# Reading a minibinder's interface with ribosomal protein bL21

The target is large ribosomal subunit protein bL21 from a Candidatus Dojkabacteria bacterium, and the binder is a helical protein of 74 residues. None of these binders has been made or tested, so every structure and binding effect is a computed prediction.

Target: MAKVAVIKINSAQYIVEEGKTYEVPKFSAEVGSRFEVPEVLALDIDGKYEVGTPLLNDRKVVLEILEQSKGEKVIQRIYKAKSRYRRIRGHRKQVTKFRVVSIA

Starting binder: ESPDEVMLRLFRELLEAMGEFRRSKPSKKNKRIYMKKRRRLRRLFKKYPEASENKRETVQALLLLFYHMIERAQ

Folding the sequences together gives this model.
């Protein structure tokens, strides 16, 4: 039986499953920390679903923050060479990687 | 019918469809039927971007949950 939630981070909704890993556009959190999602919109636990209007304030989704990417070093390369413009357009995007620890 | 009234109707229709799906036996045919119903409701949802944000967020969350419910059914 899976535990599933619809969560909101930075104005975007994501559907996540307990125990799975995801990458989303970067949000503020310390790597290695447990992060309690501030906005939970819906959940489905063992076939019983619950939906907020729009938030479920009494429910908790906890993430473990695995990785934060940083892209600021790429800016200095723009000043020096044409080939660096192409690498900058294909450079790593800023993402937060996390694992869903619990949905309750 | 106002945009917010459409959101309330979509909310009710999605809850009803989710309950119907849960009471049915999962099969490839059933999954296809309910995914088609979900797609029709999602199309209507998209026609009303001017509805209140709270109501739109609730309907959007239900659309995501219903999709996942159909996909996972065994």
């Amino acid at each position: 039986m899976a535990k599933v939630a619809v969560i909101k981070i930075n104005s975007a909704q994501y559907i996540v499953e307990e125990g799975k890993t995801y990458e989303v556009p970067k949000f503020s959190a310390e790597v290695g920390s447990r992060f309690e999602v501030p906005e939970v919109l819906a959940l489905d636990i063992d076939g019983k679903y619950e939906v907020g209007t729009p938030l479920l304030n009494d429910r908790k989704v906890v993430l473990e923050i695995l990785e934060q990417s940083k892209g600021e070093k790429v800016i200095q390369r723009i000043y020096k060479a044409k080939s660096r413009y192409r690498r900058i357009r294909g450079h790593r995007k800023q993402v937060t990687k996390f694992r869903v620890v619990s949905i309750a | 019918e106002s945009p917010d009234e459409v959101m309330l109707r979509l909310f009710r229709e999605l809850l009803e469809a989710m309950g119907e799906f849960r009471r049915s036996k999962p099969s490839k045919k059933n999954k296809r039927i309910y995914m088609k119903k979900r797609r029709r409701l999602r199309r209507l949802f998209k026609k009303y971007p001017e509805a209140s944000e709270n109501k739109r967020e609730t309907v959007q969350a239900l659309l995501l949950l219903f999709y996942h419910m159909i996909e996972r059914a065994q």

The binder lays its third helix across the target's strands. Binder Ala61, Leu62 and Leu64 cover target Val6, Leu41 and Val51, while binder His68 rests on Val4, Ile15 and Glu17. Binder Glu57 and Arg72 form salt bridges with target Lys8 and Glu17, respectively. From the first helix, Arg22 pairs with target Asp44, and Met18 joins binder Leu65 and Met69 around target Tyr49.

Each variant is compared with the template, the best design so far. All changes are in the binder.

## L64I

Does L64I weaken or strengthen the binder's grip?

Prediction: It weakens it greatly. Leu64, in the third helix, packs against target Val6 and Gln13, whereas the isoleucine variant cannot be placed on the target with confidence. Isoleucine branches closer to the backbone, but the contacts do not explain so large an effect.

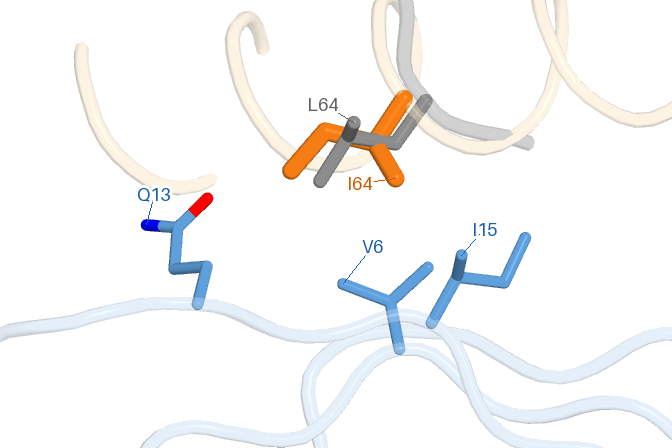
L64I near target Val6, Gln13 and Ile15, with the old side chain gray, the new one orange and target residues blue. These views use one predicted model apiece and draw its polar contacts as dashes; the description keeps to bonds found in a majority of the models.

## R22Y+L64I+R72T

Would R22Y+L64I+R72T be a gain or a loss for binding?

Prediction: A large loss, with no reliable bound arrangement. Tyrosine and threonine lack the charge that pairs the two arginines with target Asp44 and Glu17. However, L64I alone does similar damage on this template, so the arginines' importance remains open.

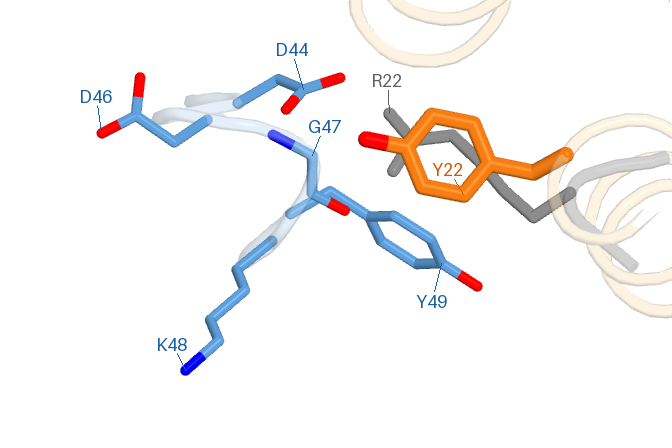
R22Y, overlaid on the template's pose, near target Asp44, Gly47 and Tyr49.

## L64M+L65I+H68K

Is L64M+L65I+H68K harmful or helpful?

Prediction: Very harmful, apparently. In the template, these third-helix residues cover target Val6, Tyr49, Val4 and Ile15, and His68 hydrogen-bonds to Glu17. The variant's position is uncertain. Reshaping so much packing at once may spoil the fit, though no single change can be blamed.

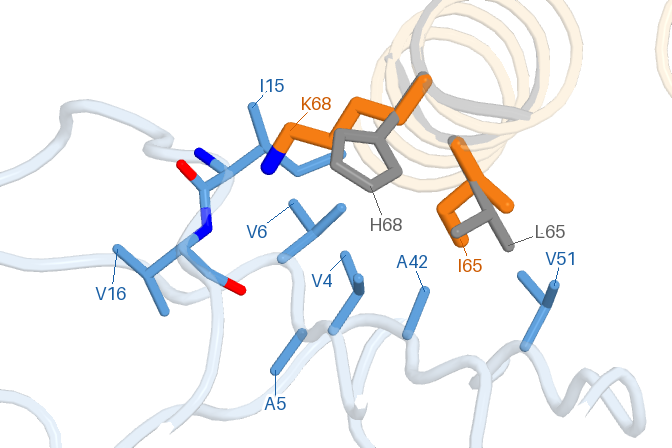
L65I and H68K, overlaid on the template's pose, near target Val4, Val6 and Ile15.

## L15I

True or false: L15I would cost the binder some binding.

Prediction: False; binding is retained. Either side chain at this first-helix position only grazes target Tyr49, which probably leaves room for a different shape. Elsewhere, binder Arg72 comes near the like charge of target Lys20. The starting design remains the template.

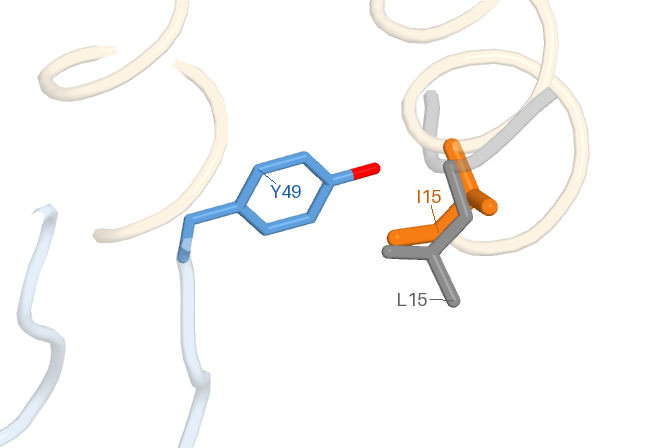
L15I beside target Tyr49.

## L62R

Does L62R make the binder stick better?

Prediction: No, it makes binding much worse. Leu62 sits against target Val51, and with arginine no dependable pose emerges. A long, charged side chain is probably a poor partner for that nonpolar surface.

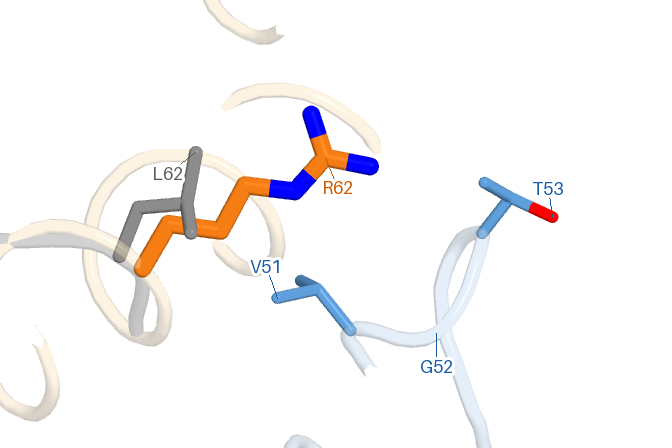
L62R near target Val51, Gly52 and Thr53.

## L62V

Which direction does binding move with L62V?

Prediction: Sharply downward, again without a convincing pose. Valine is nonpolar but shorter than leucine, so it may not reach target Val51, and it favors helices less. Together, the two substitutions suggest that this position needs leucine's shape as well as its hydrophobicity.

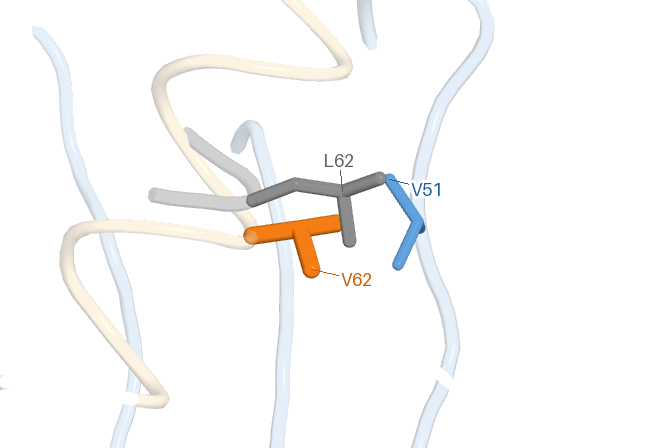
L62V beside target Val51.

## G19D

Does G19D loosen or tighten the binder's hold?

Prediction: It tightens it. Gly19, in the first helix, scarcely meets target Tyr49, whereas aspartate hydrogen-bonds to it. A carboxylate suits a tyrosine hydroxyl, and replacing glycine may also steady the helix. The gain comes despite binder Arg72 approaching target Lys20. G19D enters the template.

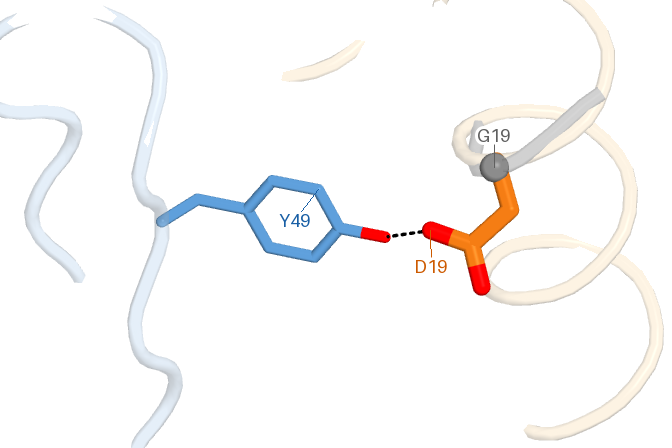
G19D beside target Tyr49.

## R22K+E57F+H68A

Is R22K+E57F+H68A a gain or a loss?

Prediction: A heavy loss, and the binder's placement becomes unclear. Template Arg22 hydrogen-bonds to the backbone of target Gly47, Glu57 pairs with Lys8, and His68 covers Val4, Ile15 and Glu17. Lysine keeps the charge, but phenylalanine cannot form a salt bridge and alanine offers little packing. Any of the three could contribute.

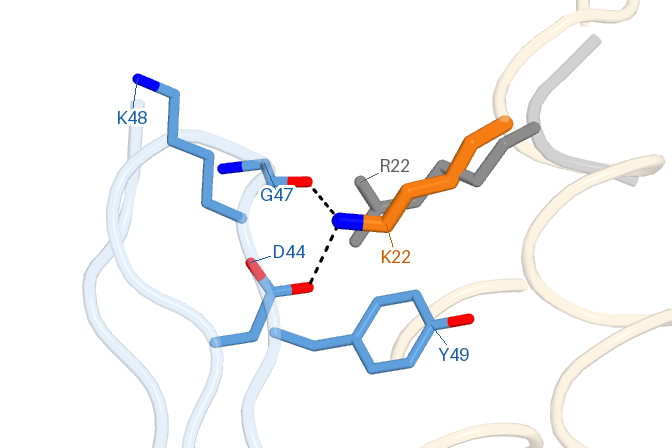
R22K near target Asp44, Gly47 and Tyr49.

## F11D+E57M+A61E

Does F11D+E57M+A61E harm or help binding?

Prediction: It appears to harm it severely, leaving no trustworthy pose. First-helix Phe11 only brushes target Val51, but Glu57 pairs with Lys8 and Ala61 nestles against Val6 and Leu41. Losing the salt bridge and pushing charge into a tight nonpolar spot are plausible causes, as is disturbing the binder's fold.

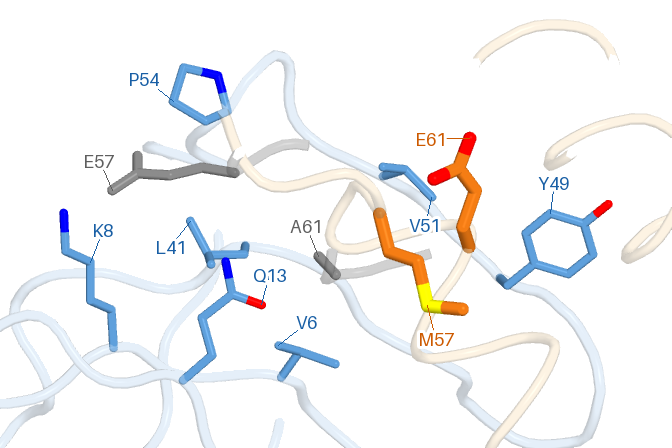
E57M and A61E, overlaid on the template's pose, near target Val6, Lys8 and Leu41.

## M18F+E57D+L62F

True or false: M18F+E57D+L62F would reduce binding.

Prediction: True, much binding is lost, and no clear docking position remains. Aspartate keeps the charge facing target Lys8. The phenylalanines put rigid rings where Met18 meets target Tyr49 and Leu62 meets Val51, possibly crowding both sites.

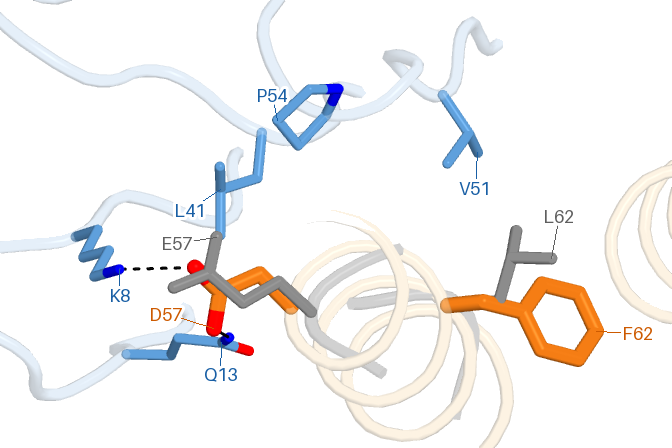
E57D and L62F near target Lys8, Leu41 and Val51.

## E57D

Does E57D on its own improve the binder's attachment?

Prediction: Yes, it improves binding greatly. Like glutamate, Asp57 forms a salt bridge with target Lys8 and a backbone hydrogen bond to Gln13. Binder Glu53 now pairs with Lys8 too. The shorter side chain may seat this end of the third helix better, and the result points to one or both phenylalanines as the previous variant's problem. E57D joins G19D in the template.

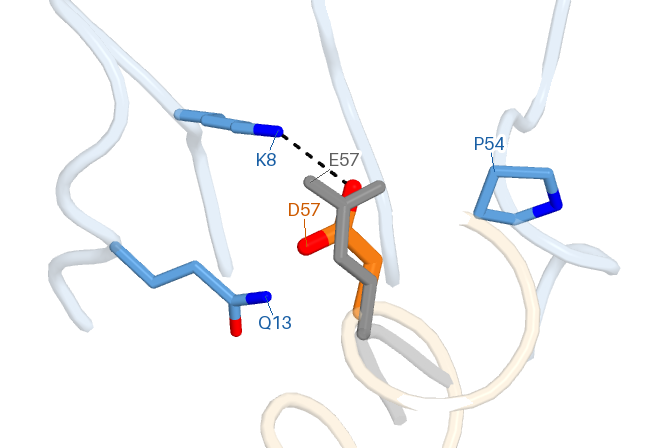
E57D near target Lys8, Gln13 and Pro54.

## R22M+L62V+L64K

Which way does binding shift with R22M+L62V+L64K?

Prediction: Far downward, with the pose unresolved. Methionine cannot repeat Arg22's side-chain hydrogen bond to target Gly47, and lysine brings charge to where Leu64 covers target Val6. L62V, facing Val51, was already damaging alone on the starting design and may be sufficient here.

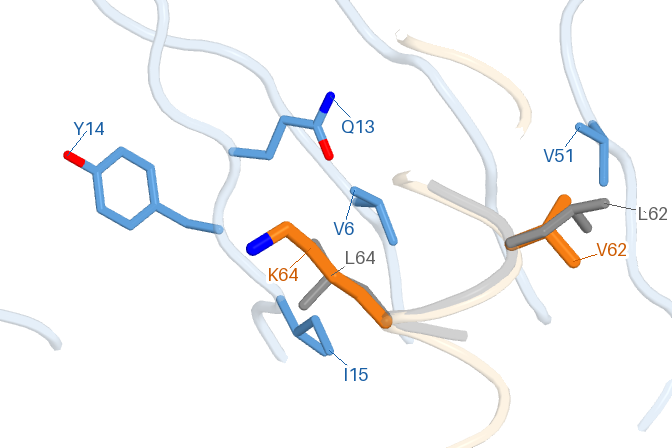
L64K and L62V near target Val6, Gln13 and Val51.

## L64I with Asp19 and Asp57 in place

Does L64I weaken or strengthen this template's grip?

Prediction: Neither; the grip is essentially unchanged. Ile64 keeps leucine's contacts with target Val6 and Gln13 and adds Ile15, while binder Gln60 gains a hydrogen bond to Gln13. The contrast with the first variant suggests that a better-anchored binder tolerates a change the starting design cannot. The template keeps Leu64.

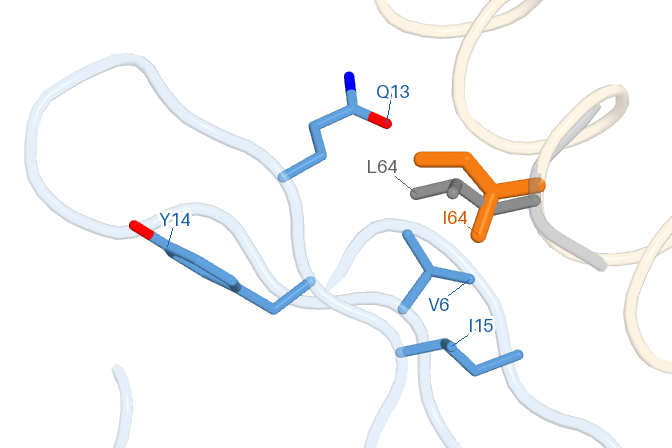
L64I near target Val6, Gln13 and Ile15.

## Q60N+A61K+R72N

Would binding gain or lose from Q60N+A61K+R72N?

Prediction: It loses badly, and no credible complex is found. Asparagine shortens Gln60, which rests on target Gln13, and cannot replace Arg72's salt bridge to Glu17. Lysine probably fits poorly in Ala61's space against Val6 and Leu41, although its effect is not isolated.

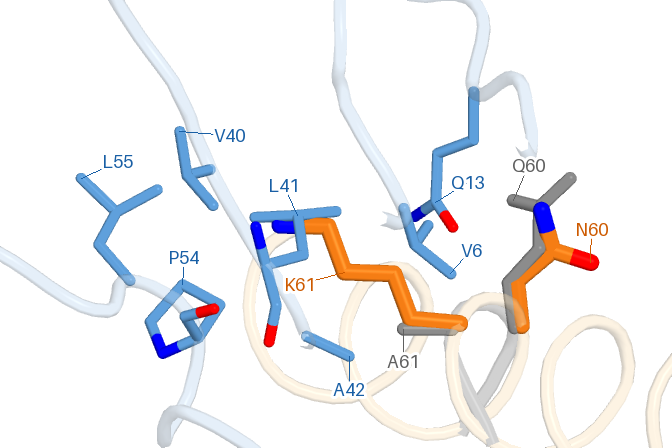
A61K and Q60N, overlaid on the template's pose, near target Val6, Gln13 and Leu41.

## E53Q

Is E53Q helpful or harmful?

Prediction: Neither, apparently. Glu53, in the third helix, pairs with target Lys8, while neutral glutamine makes no lasting target contact. That second salt bridge thus seems dispensable and is unlikely to explain the benefit of E57D by itself. The template keeps Glu53.

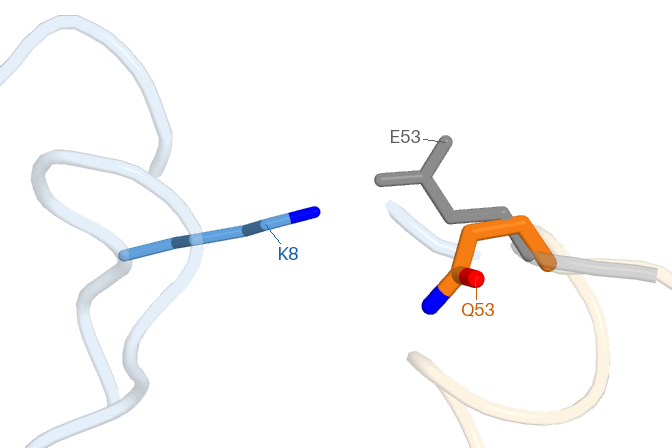
E53Q beside target Lys8.

## N54D+L64I+Y67K

True or false: N54D+L64I+Y67K would sacrifice some binding.

Prediction: False; it gains binding. Asp54 packs against target Pro54 just as asparagine does, and neither residue at binder position 67 holds a steady target contact. Ile64 again adds target Ile15, and binder Gln60 bonds to Gln13, but those additions brought no gain with L64I alone. The new charges may help indirectly, though the contacts do not show how. All three changes enter the template.

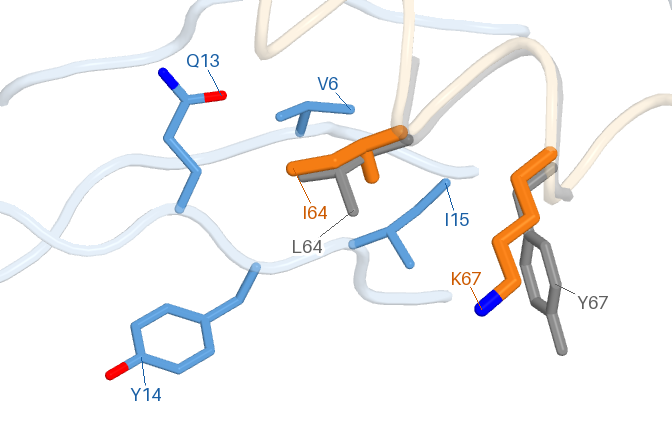
L64I and Y67K near target Val6, Gln13 and Ile15.

## H68Y

Does H68Y help the binder stick better?

Prediction: No, binding stays roughly where it was. Template His68 covers target Val4 and Ile15, and tyrosine does likewise while adding packing and a hydrogen bond with Glu17. Meanwhile, binder Arg22 loses its Asp44 salt bridge and Gly47 packing and leans on Tyr49, perhaps offsetting the additions. His68 stays.

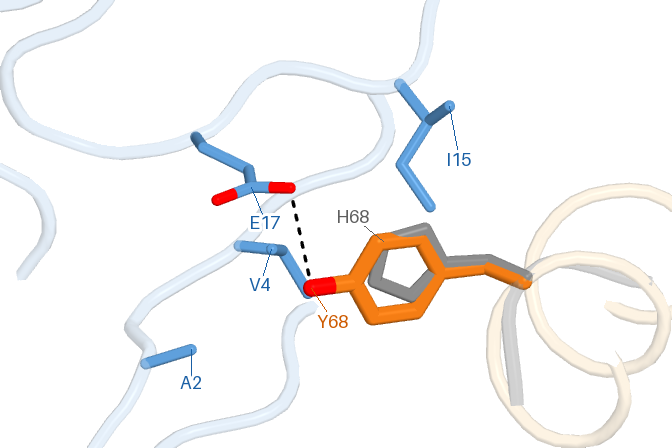
H68Y near target Val4, Ile15 and Glu17.

## What the target wants from a binder

The best design carries G19D+N54D+E57D+L64I+Y67K. Its interface is modelled with confidence, and it is predicted to bind far better than the starting design.

Final binder: ESPDEVMLRLFRELLEAMDEFRRSKPSKKNKRIYMKKRRRLRRLFKKYPEASEDKRDTVQALLILFKHMIERAQ

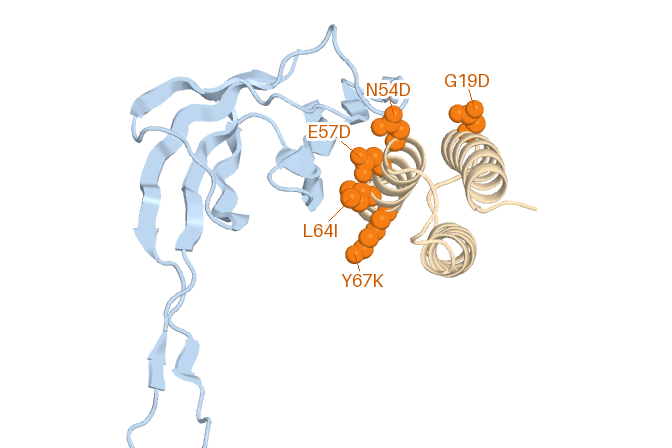
The final complex, with the target pale blue, the binder pale orange and side chains that differ from the start as orange spheres.

The predictions favor a closely fitted nonpolar center on the third helix: small Ala61 against target Val6 and Leu41, Leu62 against Val51, and leucine or, in the improved template, isoleucine at 64. Either histidine or tyrosine at 68 covers target Val4 and Ile15. Binder Leu15, Met18, Leu65 and Met69 pack around target Tyr49.

Around that center, the clearest predicted gains come from aspartate at 57, paired with target Lys8, and aspartate at 19, hydrogen-bonded to Tyr49. Binder Arg22 and Arg72 complement target Asp44 and Glu17, though neither is changed alone, and the charge at 53 appears optional.

The predictions argue against shortening or charging position 62. Less certainly, since the evidence comes from combined changes, they disfavor large charged residues at 61, lysine at 64 and removal of the acid at 57.